The target is a DUF4180 domain-containing protein from Actinomycetes.

Target sequence: MADVLEERAGVPVLVCDPAGPPVATTEQALDLIGGAAWGGAQVVALPAERLDPSFFALGTRFAGDVMQKFVNYRLRLVVVGDISAHLAASGALRALVAESNRHEHIWFVPDLAALDARLAA

Starting antibody Fv, heavy chain (HC) and light chain (LC), each numbered sequentially: VH: EVQLLESGGGLVQPGGSLRLSCAASGISDISDYSMYWVRQAPGKGLEWIGSILGFGSSSTYYADSAKGRFTISRDNSKNTLYLQMNSLRAEDTAVYYCARTGDYRPPFFALWGQGTLVTVSS VL: DIQMTQSPSSLSASVGDRVTITCQASESVLSRLLAWYQQKPGKAPKLLIYRASTLQSGVPSRFSGSGSGTDFTLTISSLQPEDFATYYCQQLSSKRIGTATFGGGTKVEIK

Here is the predicted structure of the unmutated complex.
């Protein structure tokens, strides 16, 4: 387990290891929230490959459930990595990602450098 | 006002087992809060033993001195935290405190019980 | 695991003295994960300072905390009779989330 709390652009970020446990259930998402809260993180940077594919299938409601938990515990979620295959398969997901990225709570970014640039803005 | 009360301490022989309880009063749901066990051998300092995370999580973590022998659990319907201690040794003799976070982050040990004494002796 | 070394292990001081207690970590610790506790004989510990320098509610302003990296300091600007106690630093681990380490303690005694 190598999720690490880091300061990025002055913001405490839990940087999640791509090789860490999958996030396929609400319980697993709450474990991430618990770890972030432990370190006093404001942002969880979660690699897309840790998310079960059901997150990107909006009909499952898994993305909505996870996002609501982050909102409830006042944590920002940033999904890091290439999700282009998921975006190609779902217009609803493209709309969700575009809308989420216009706001501050949930972001989808291609890499940590993009996260850093956005936190600095 | 939130209060924590430990119980279940006593005299036990080496190799024995004991279960400690920490009853929380004045709150409705201990699963929202990280909780901890901390021990203090007579005349010695504080030693963190283990944690159970709040925030709806059930993740547990243990000091090396406890790992494999001690288990933390909680019963949310009773607002009670437990420490199951197995394979007890003389060096486990201590006052055992339960503690709880006062806020969500970072979850420092803001609330403490008064402790329960465990003596491991032949 | 990070080791937390407190200095001195004990000290004697008079009411009104300025008291400084140090805590040294074996590797760098994030200041927001560092706390100080006070424990009087026969009683449970009490959270005094969190995030290295923020006073817990109800703690008198004569207590202050400072430091970063590996070196942290608790200062009592004018020691009062009720301040004779043992003081512990504590870190919450950033690398082993869910785990914590206390320092060995510093006993402050009346001279």
């Amino acid at each position: 387990m190598a999720d690490v709390l880091e300061e990025r652009a002055g913001v405490p970020v839990l940087v999640c290891d791509p090789a860490g446990p999958p996030v396929a259930t609400t319980e697993q998402a709450l474990d991430l929230i618990g770890g972030a809260a432990w370190g006093g993180a404001q942002v969880v940077a979660l690699p897309a490959e840790r998310l079960d594919p059901s997150f990107f299938a909006l009909g499952t409601r898994f993305a909505g459930d996870v996002m609501q938990k982050f909102v409830n515990y006042r944590l920002r979620l940033v999904v890091v990595g290439d999700i282009s295959a998921h975006l190609a398969a779902s217009g609803a997901l493209r709309a969700l990602v575009a809308e989420s990225n216009r706001h501050e709570h949930i972001w989808f970014v291609p890499d940590l450098a993009a996260l850093d640039a956005r936190l600095a803005a | 006002e939130v209060q924590l009360l430990e119980s279940g301490g006593g005299l036990v022989q080496p190799g024995g087992s004991l279960r400690l309880s920490c009853a929380a009063s004045g709150i409705s749901d201990i699963s929202d809060y990280s909780m901890y066990w901390v021990r203090q051998a007579p005349g010695k300092g504080l030693e963190w033993i283990g944690s159970i995370l709040g925030f709806g999580s059930s993740s547990t973590y243990y000091a090396d001195s406890a790992k494999g022998r001690f288990t933390i659990s909680r019963d949310n319907s009773k607002n009670t935290l437990y420490l199951q201690m197995n394979s007890l040794r003389a060096e486990d003799t201590a006052v055992y405190y339960c503690a709880r976070t006062g806020d969500y982050r970072p979850p420092f040990f803001a609330l403490w019980g008064q402790g329960t004494l465990v003596t491991v002796s032949s | 695991d990070i080791q937390m070394t407190q200095s001195p292990s004990s000290l004697s001081a008079s009411v009104g003295d300025r008291v400084t207690i140090t805590c040294q970590a074996s590797e760098s610790v994030l200041s927001r994960l560092l706390a100080w506790y006070q424990q009087k004989p026969g009683k449970a510990p009490k959270l005094l300072i969190y995030r290295a320098s923020t006073l817990q509610s109800g703690v008198p302003s004569r207590f202050s905390g400072s430091g970063s990296g590996t070196d942290f300091t608790l200062t009592i600007s004018s020691l009062q009779p009720e301040d004779f106690a043992t003081y512990y630093c504590q870190q919450l681990s950033s690398k082993r989330i869910g785990t914590a380490t206390f320092g060995g303690g510093t006993k402050v005694e009346i001279k």

All structures and binding effects described here are computed, not measured.

Q: What does K to R at position 95, in LC CDR3, do?

A: The modelled interface improves, and this candidate becomes the working design. K95 only grazes target D3, and R95 does little more, brushing A2, D3 and V4. Elsewhere, HC Y36 gains a hydrogen bond to target W38, and LC R32 shifts its backbone partner from target G39 to G40. The faint contacts at position 95 do not explain the gain.

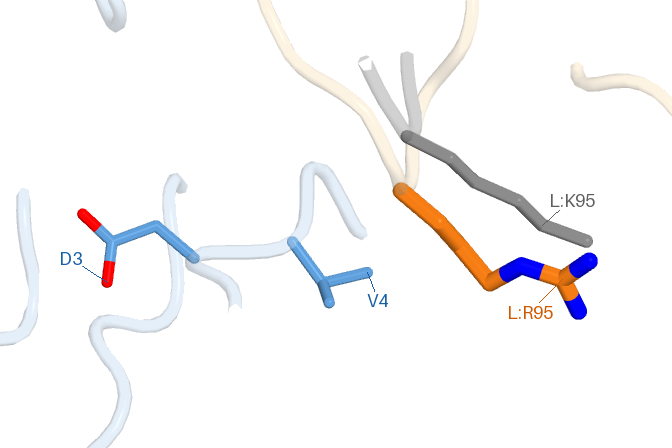
LC K to R at position 95 near target D3 and V4, with the old side chain gray, the new one orange and the target blue. Each close-up shows one of several predicted models, with close polar atoms joined by dashes; the text follows the consensus of the predictions, so the two can differ.

Q: How does R to P at position 105, in HC CDR3, fare?

A: It is predicted to be deleterious and is dropped. R105 rests against target A37 and hydrogen-bonds to the Y73 backbone, whereas proline meets only G40. New hydrogen bonds elsewhere do not compensate. Proline restricts the backbone, which may suit this loop poorly.

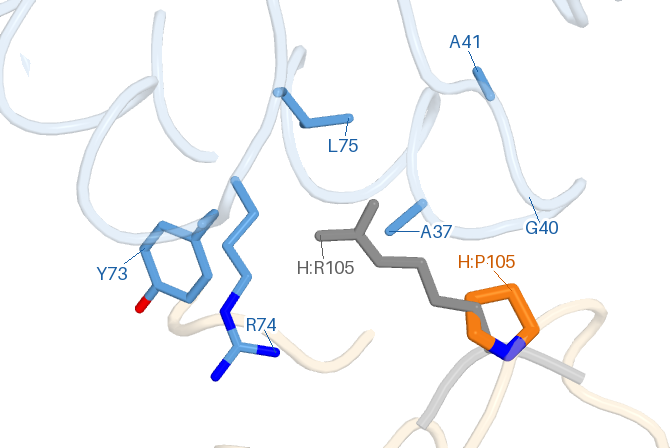
HC R to P at position 105, with target A37, G40 and Y73.

Q: What about two LC substitutions, L to M at position 30 (CDR1) and I to P at position 97 (CDR3)?

A: The candidate is predicted to bind worse, so neither is kept. M30 settles against target L5, which L30 hardly reached. P97 retains target G35 and W38 but gives up isoleucine's hydrophobic contacts with L5 and L14. LC S94 also loses its packing and backbone hydrogen bond with L5. Disturbing CDR3 is a plausible cause, though the substitutions cannot be separated.

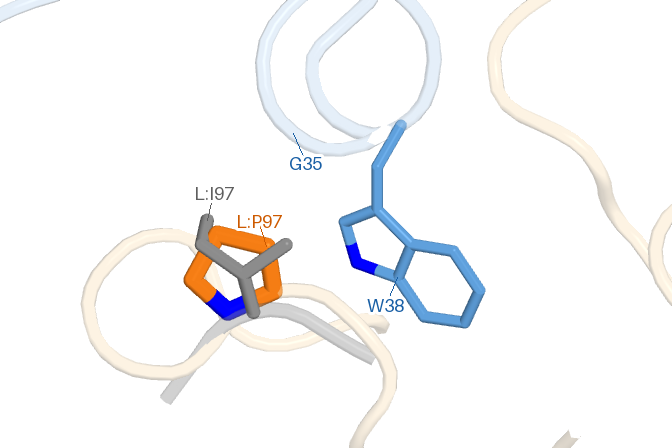
LC I to P at position 97 beside target G35 and W38, with the old binder overlaid on the new pose.

Q: What follows from Y to V at position 36 in HC CDR1, together with R to G at position 32 in LC CDR1?

A: The pair is predicted to be beneficial, and both enter the working design. V36 still touches target W38, without tyrosine's hydrogen bond. G32 gives up arginine's salt bridge to target E7 and its contacts with P12 and G40. Meanwhile, HC S34 and S51 close on W38, and HC P107 meets target G39. Smaller side chains may let the antibody sit more snugly, but neither can be credited alone.

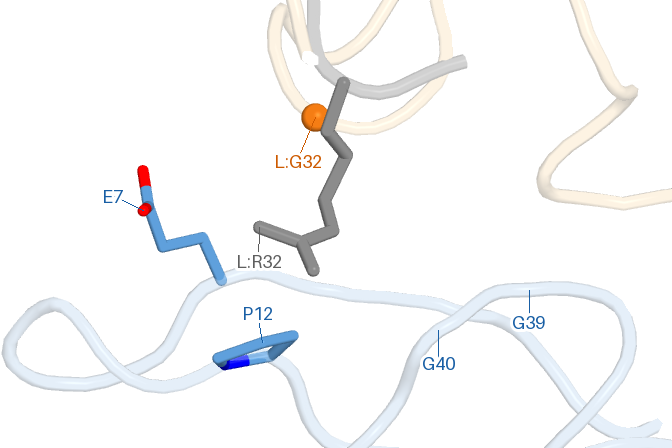
LC R to G at position 32, with target E7, P12 and G40.

Q: Does Y to R at position 104, in HC CDR3, matter?

A: It is predicted to be neutral, and Y104 stays. Tyrosine scarcely reaches target R74, while arginine puts a like charge near it, and LC L30 loses contact with target L5. Any repulsion seems mild at this peripheral position.

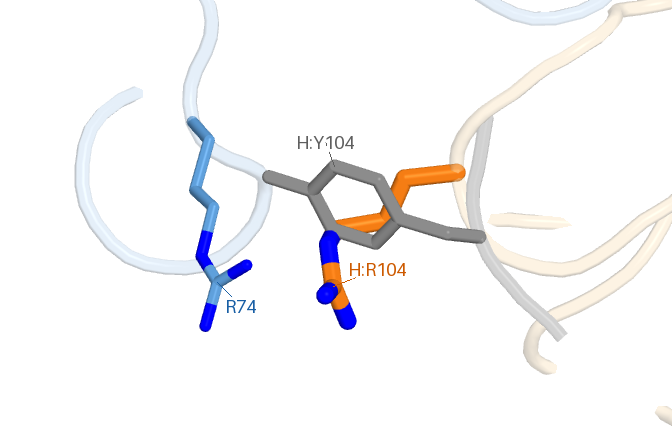
HC Y to R at position 104, near target R74.

Q: What happens with F to M at position 55, in HC CDR2?

A: The candidate is predicted to bind better and becomes the working design. F55 lies against target A37 and Y73. M55 keeps both, adds I33 and G34, and makes a backbone hydrogen bond to Y73. A flexible hydrophobic chain probably follows this helical surface more closely than a rigid ring.

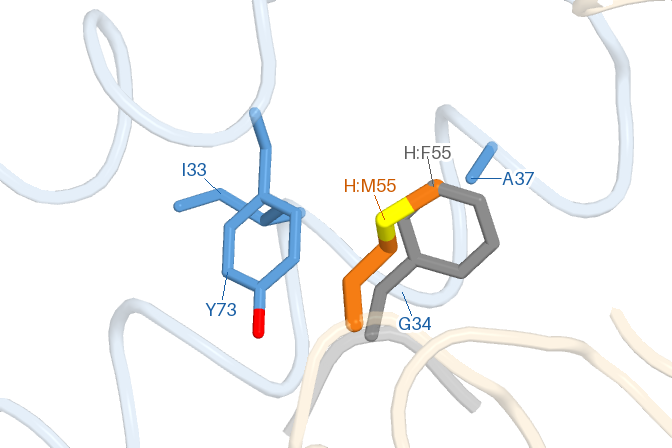
HC F to M at position 55, with target I33, G34, A37 and Y73.

Q: And L to F at position 53 in HC CDR2, combined with I to A at position 97 in LC CDR3?

A: The modelled interface deteriorates sharply, and both are discarded. F53 adds target G35 to leucine's contacts with G34 and W38. A97 keeps G35 but cannot reach L5 or L14. LC S94 loses its backbone bond to target L5, LC R95 leaves V4, and HC P107 leaves G39. Added bulk, lost hydrophobic packing or both could be responsible.

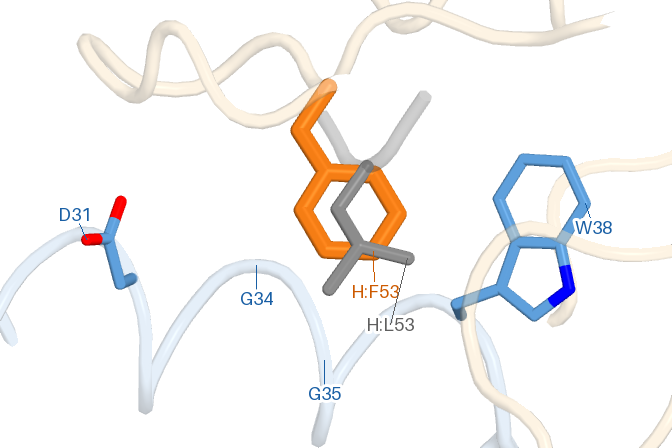
HC L to F at position 53, with target G34, G35 and W38.

Q: What is the effect of I to M at position 97 of the LC?

A: It is predicted to be deleterious, so isoleucine remains. Methionine holds target L14 and G35 but misses L5, and HC CDR3 trades its G39 contact for G40 and L75. Every replacement tried here loses L5, suggesting that isoleucine's branched shape matters as well as its hydrophobicity.

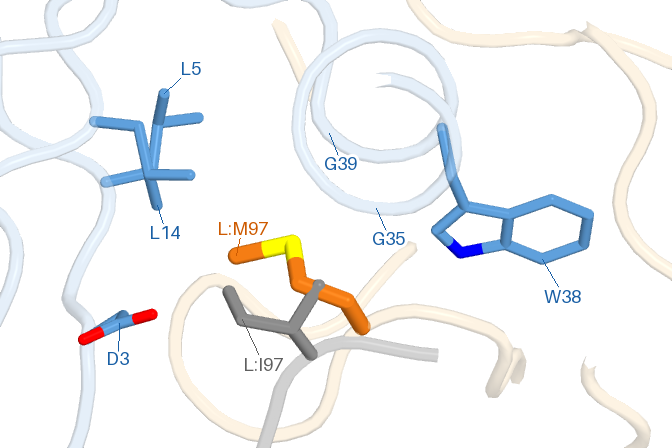
LC I to M at position 97, with target L5, L14 and G35.

Q: How does S to K at position 34, in HC CDR1, turn out?

A: The candidate is predicted to bind much worse and is set aside. Both residues touch target W38, and lysine adds a hydrogen bond to its backbone. Contacts alone do not account for the loss, although confining a long, charged side chain here may be costly.

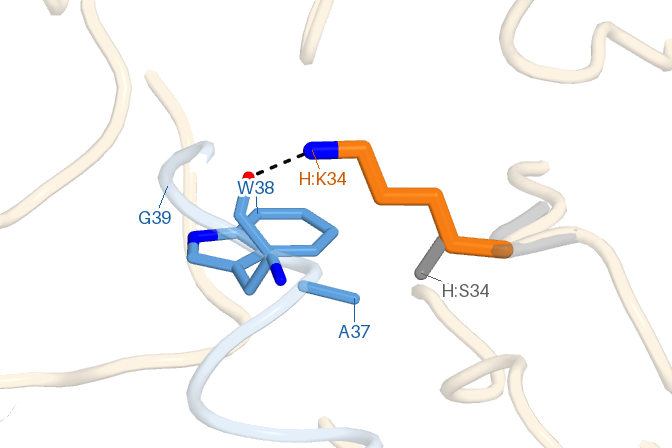
HC S to K at position 34, beside target W38.

Q: What about S to Y at position 34 of the HC?

A: This is predicted to be strongly deleterious, and serine stays. Where serine simply touches target W38, tyrosine packs against G34 and W38 and hydrogen-bonds to both backbones. However, the binder's links to target V4, G39 and the L5 backbone break. With lysine also faring badly, there appears to be room only for a small residue.

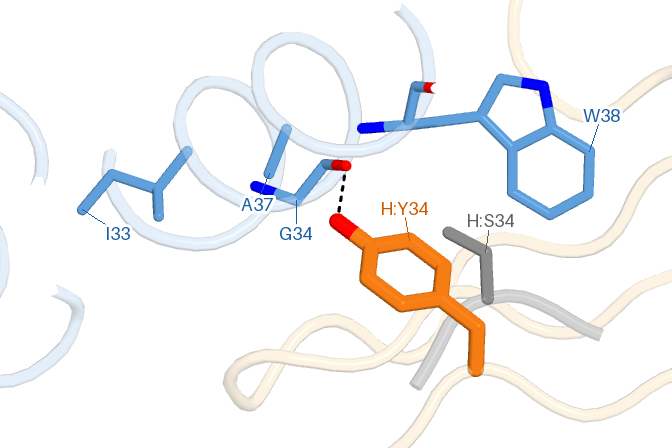
HC S to Y at position 34, with target G34 and W38.

Q: What does L to F at position 33, in LC CDR1, bring?

A: The modelled interface deteriorates markedly, so leucine is retained. Both side chains contact target L5 and G39, but with phenylalanine, LC S94 loses its backbone bond to L5, LC R95 leaves V4, and HC P107 leaves G39. The larger ring may wedge the partners apart.

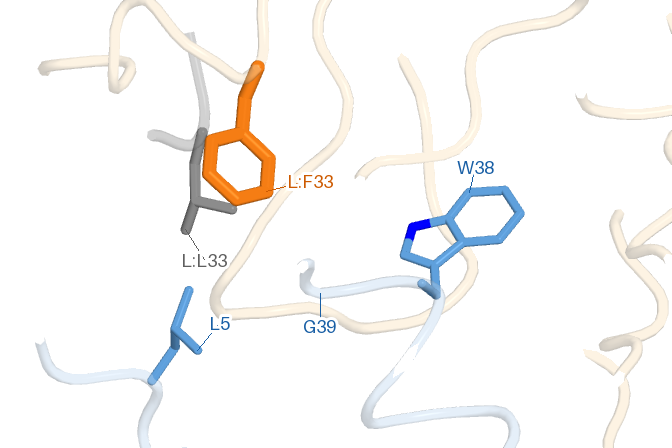
LC L to F at position 33, with target L5 and G39.

Q: How does G to F at position 32, in LC CDR1, compare?

A: The modelled interface improves, and F32 joins the working design. Glycine makes no lasting contact, while phenylalanine lies against target E6, E7 and P12. The ring probably covers free surface on these strands, as aromatic faces pack well against proline and the aliphatic part of glutamate.

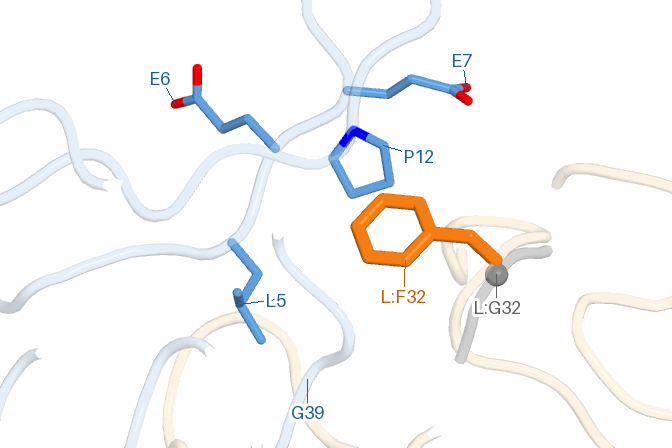
LC G to F at position 32, with target E6, E7 and P12.

Q: What comes of R to S at position 105 of the HC?

A: It is predicted to be neutral and is not adopted. Arginine now leans on target L75, while serine has no stable partner. That contact seems dispensable, so proline's earlier penalty more likely reflects backbone restriction than the loss of arginine.

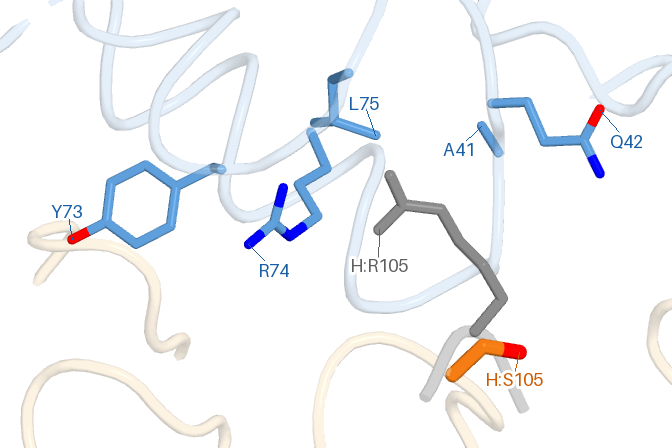
HC R to S at position 105, near target L75.

Q: What if the LC takes R to K at position 95?

A: The modelled interface is essentially unchanged, and R95 stays. Arginine rests on target V4, whereas lysine only skims D3 and V4. Arginine's earlier advantage therefore does not reappear in this background.

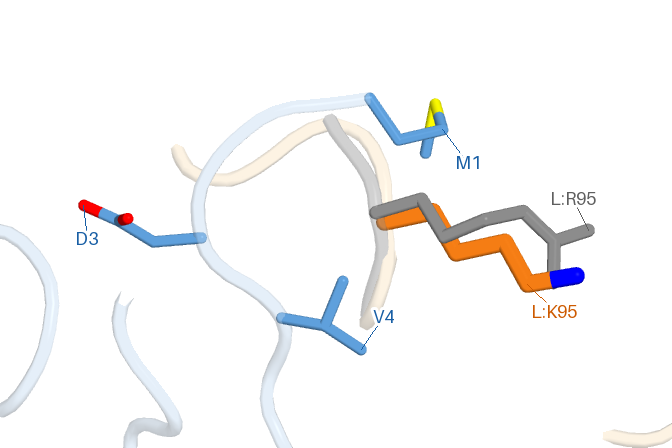
LC R to K at position 95, with target D3 and V4.

Q: How does L to Q at position 30, in LC CDR1, perform?

A: The candidate is predicted to bind about as well, and leucine is kept. L30 touches target E6. Glutamine merely brushes L5, E6 and E7, while LC F32 picks up L5. This position apparently need not be hydrophobic.

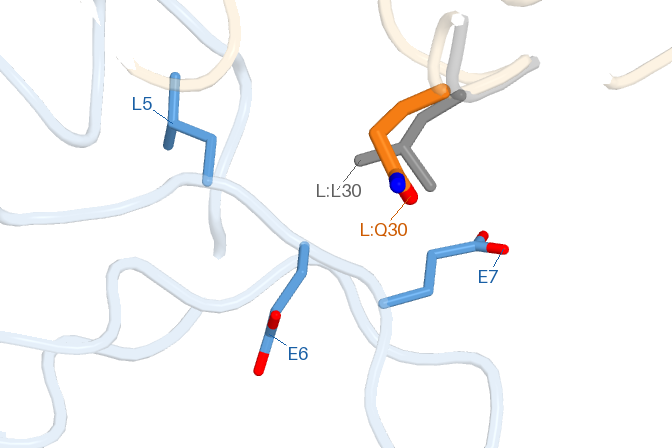
LC L to Q at position 30, with target L5, E6 and E7.

Q: And R to K at position 105 of the HC?

A: The predicted effect is neutral, leaving the working design as it is. Lysine exchanges arginine's contact with target L75 for a hydrogen bond to the Y73 backbone. Since serine does as well with neither, both probably contribute little.

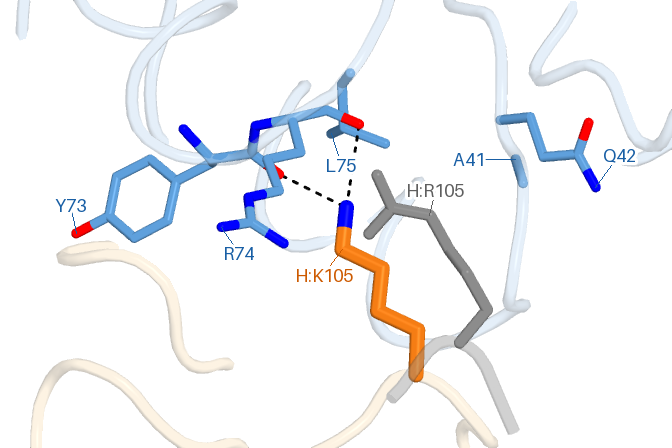
HC R to K at position 105, with target Y73 and L75.

Q: What does R to M at position 95 of the LC change?

A: It is predicted to be neutral and is not carried forward. Methionine sits against target V4 as arginine does, suggesting that positive charge is unnecessary here despite nearby target D3.

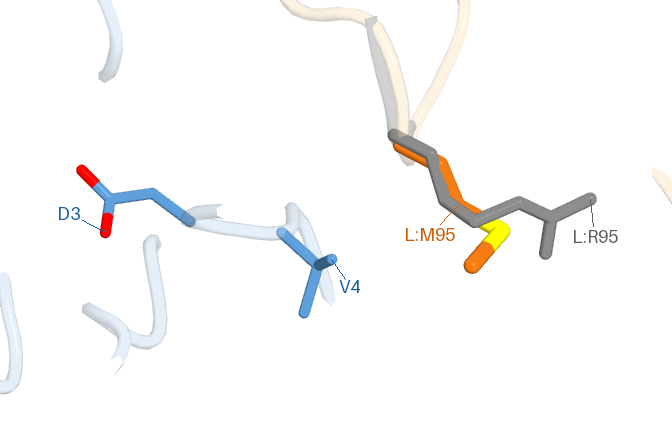
LC R to M at position 95, with target D3 and V4.

The best design carries HC V36 and M55 with LC F32 and R95, and is predicted to bind far better than the starting antibody.

Final sequences: VH: EVQLLESGGGLVQPGGSLRLSCAASGISDISDYSMVWVRQAPGKGLEWIGSILGMGSSSTYYADSAKGRFTISRDNSKNTLYLQMNSLRAEDTAVYYCARTGDYRPPFFALWGQGTLVTVSS VL: DIQMTQSPSSLSASVGDRVTITCQASESVLSFLLAWYQQKPGKAPKLLIYRASTLQSGVPSRFSGSGSGTDFTLTISSLQPEDFATYYCQQLSSRRIGTATFGGGTKVEIK

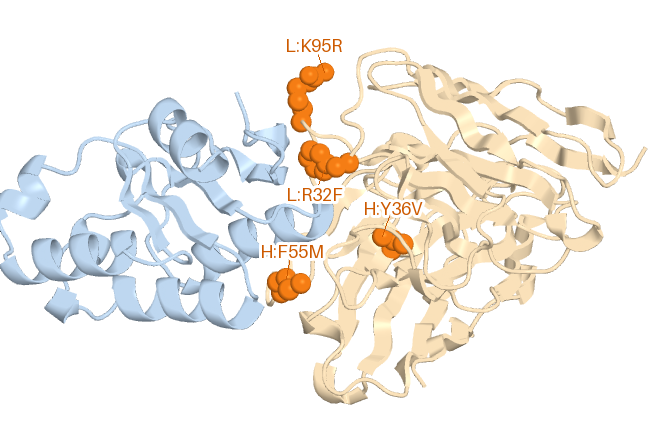
The final complex, with the target pale blue, the binder pale orange and side chains that differ from the start as orange spheres.

The predictions favor a close fit around target W38, formed by small HC S34, V36 and S51 together with HC L53, HC F109 and LC L92. Along the same helix, they favor flexible, hydrophobic HC M55 against target I33, G34 and A37 and neighboring Y73, while HC S57 and S59 hydrogen-bond to target D31.

On the target's N-terminal strand, they favor branched LC I97 and L33 against L5, an intact backbone bond from LC S94 to L5, and an aromatic ring at LC 32 over E6, E7 and P12. LC 30, LC 95, HC 104 and HC 105 tolerate some variety.

They disfavor large residues at HC 34, phenylalanine at LC 33, proline at HC 105 and the tested replacements for LC I97. Extra hydrogen bonds do not rescue a side chain that appears to fit poorly.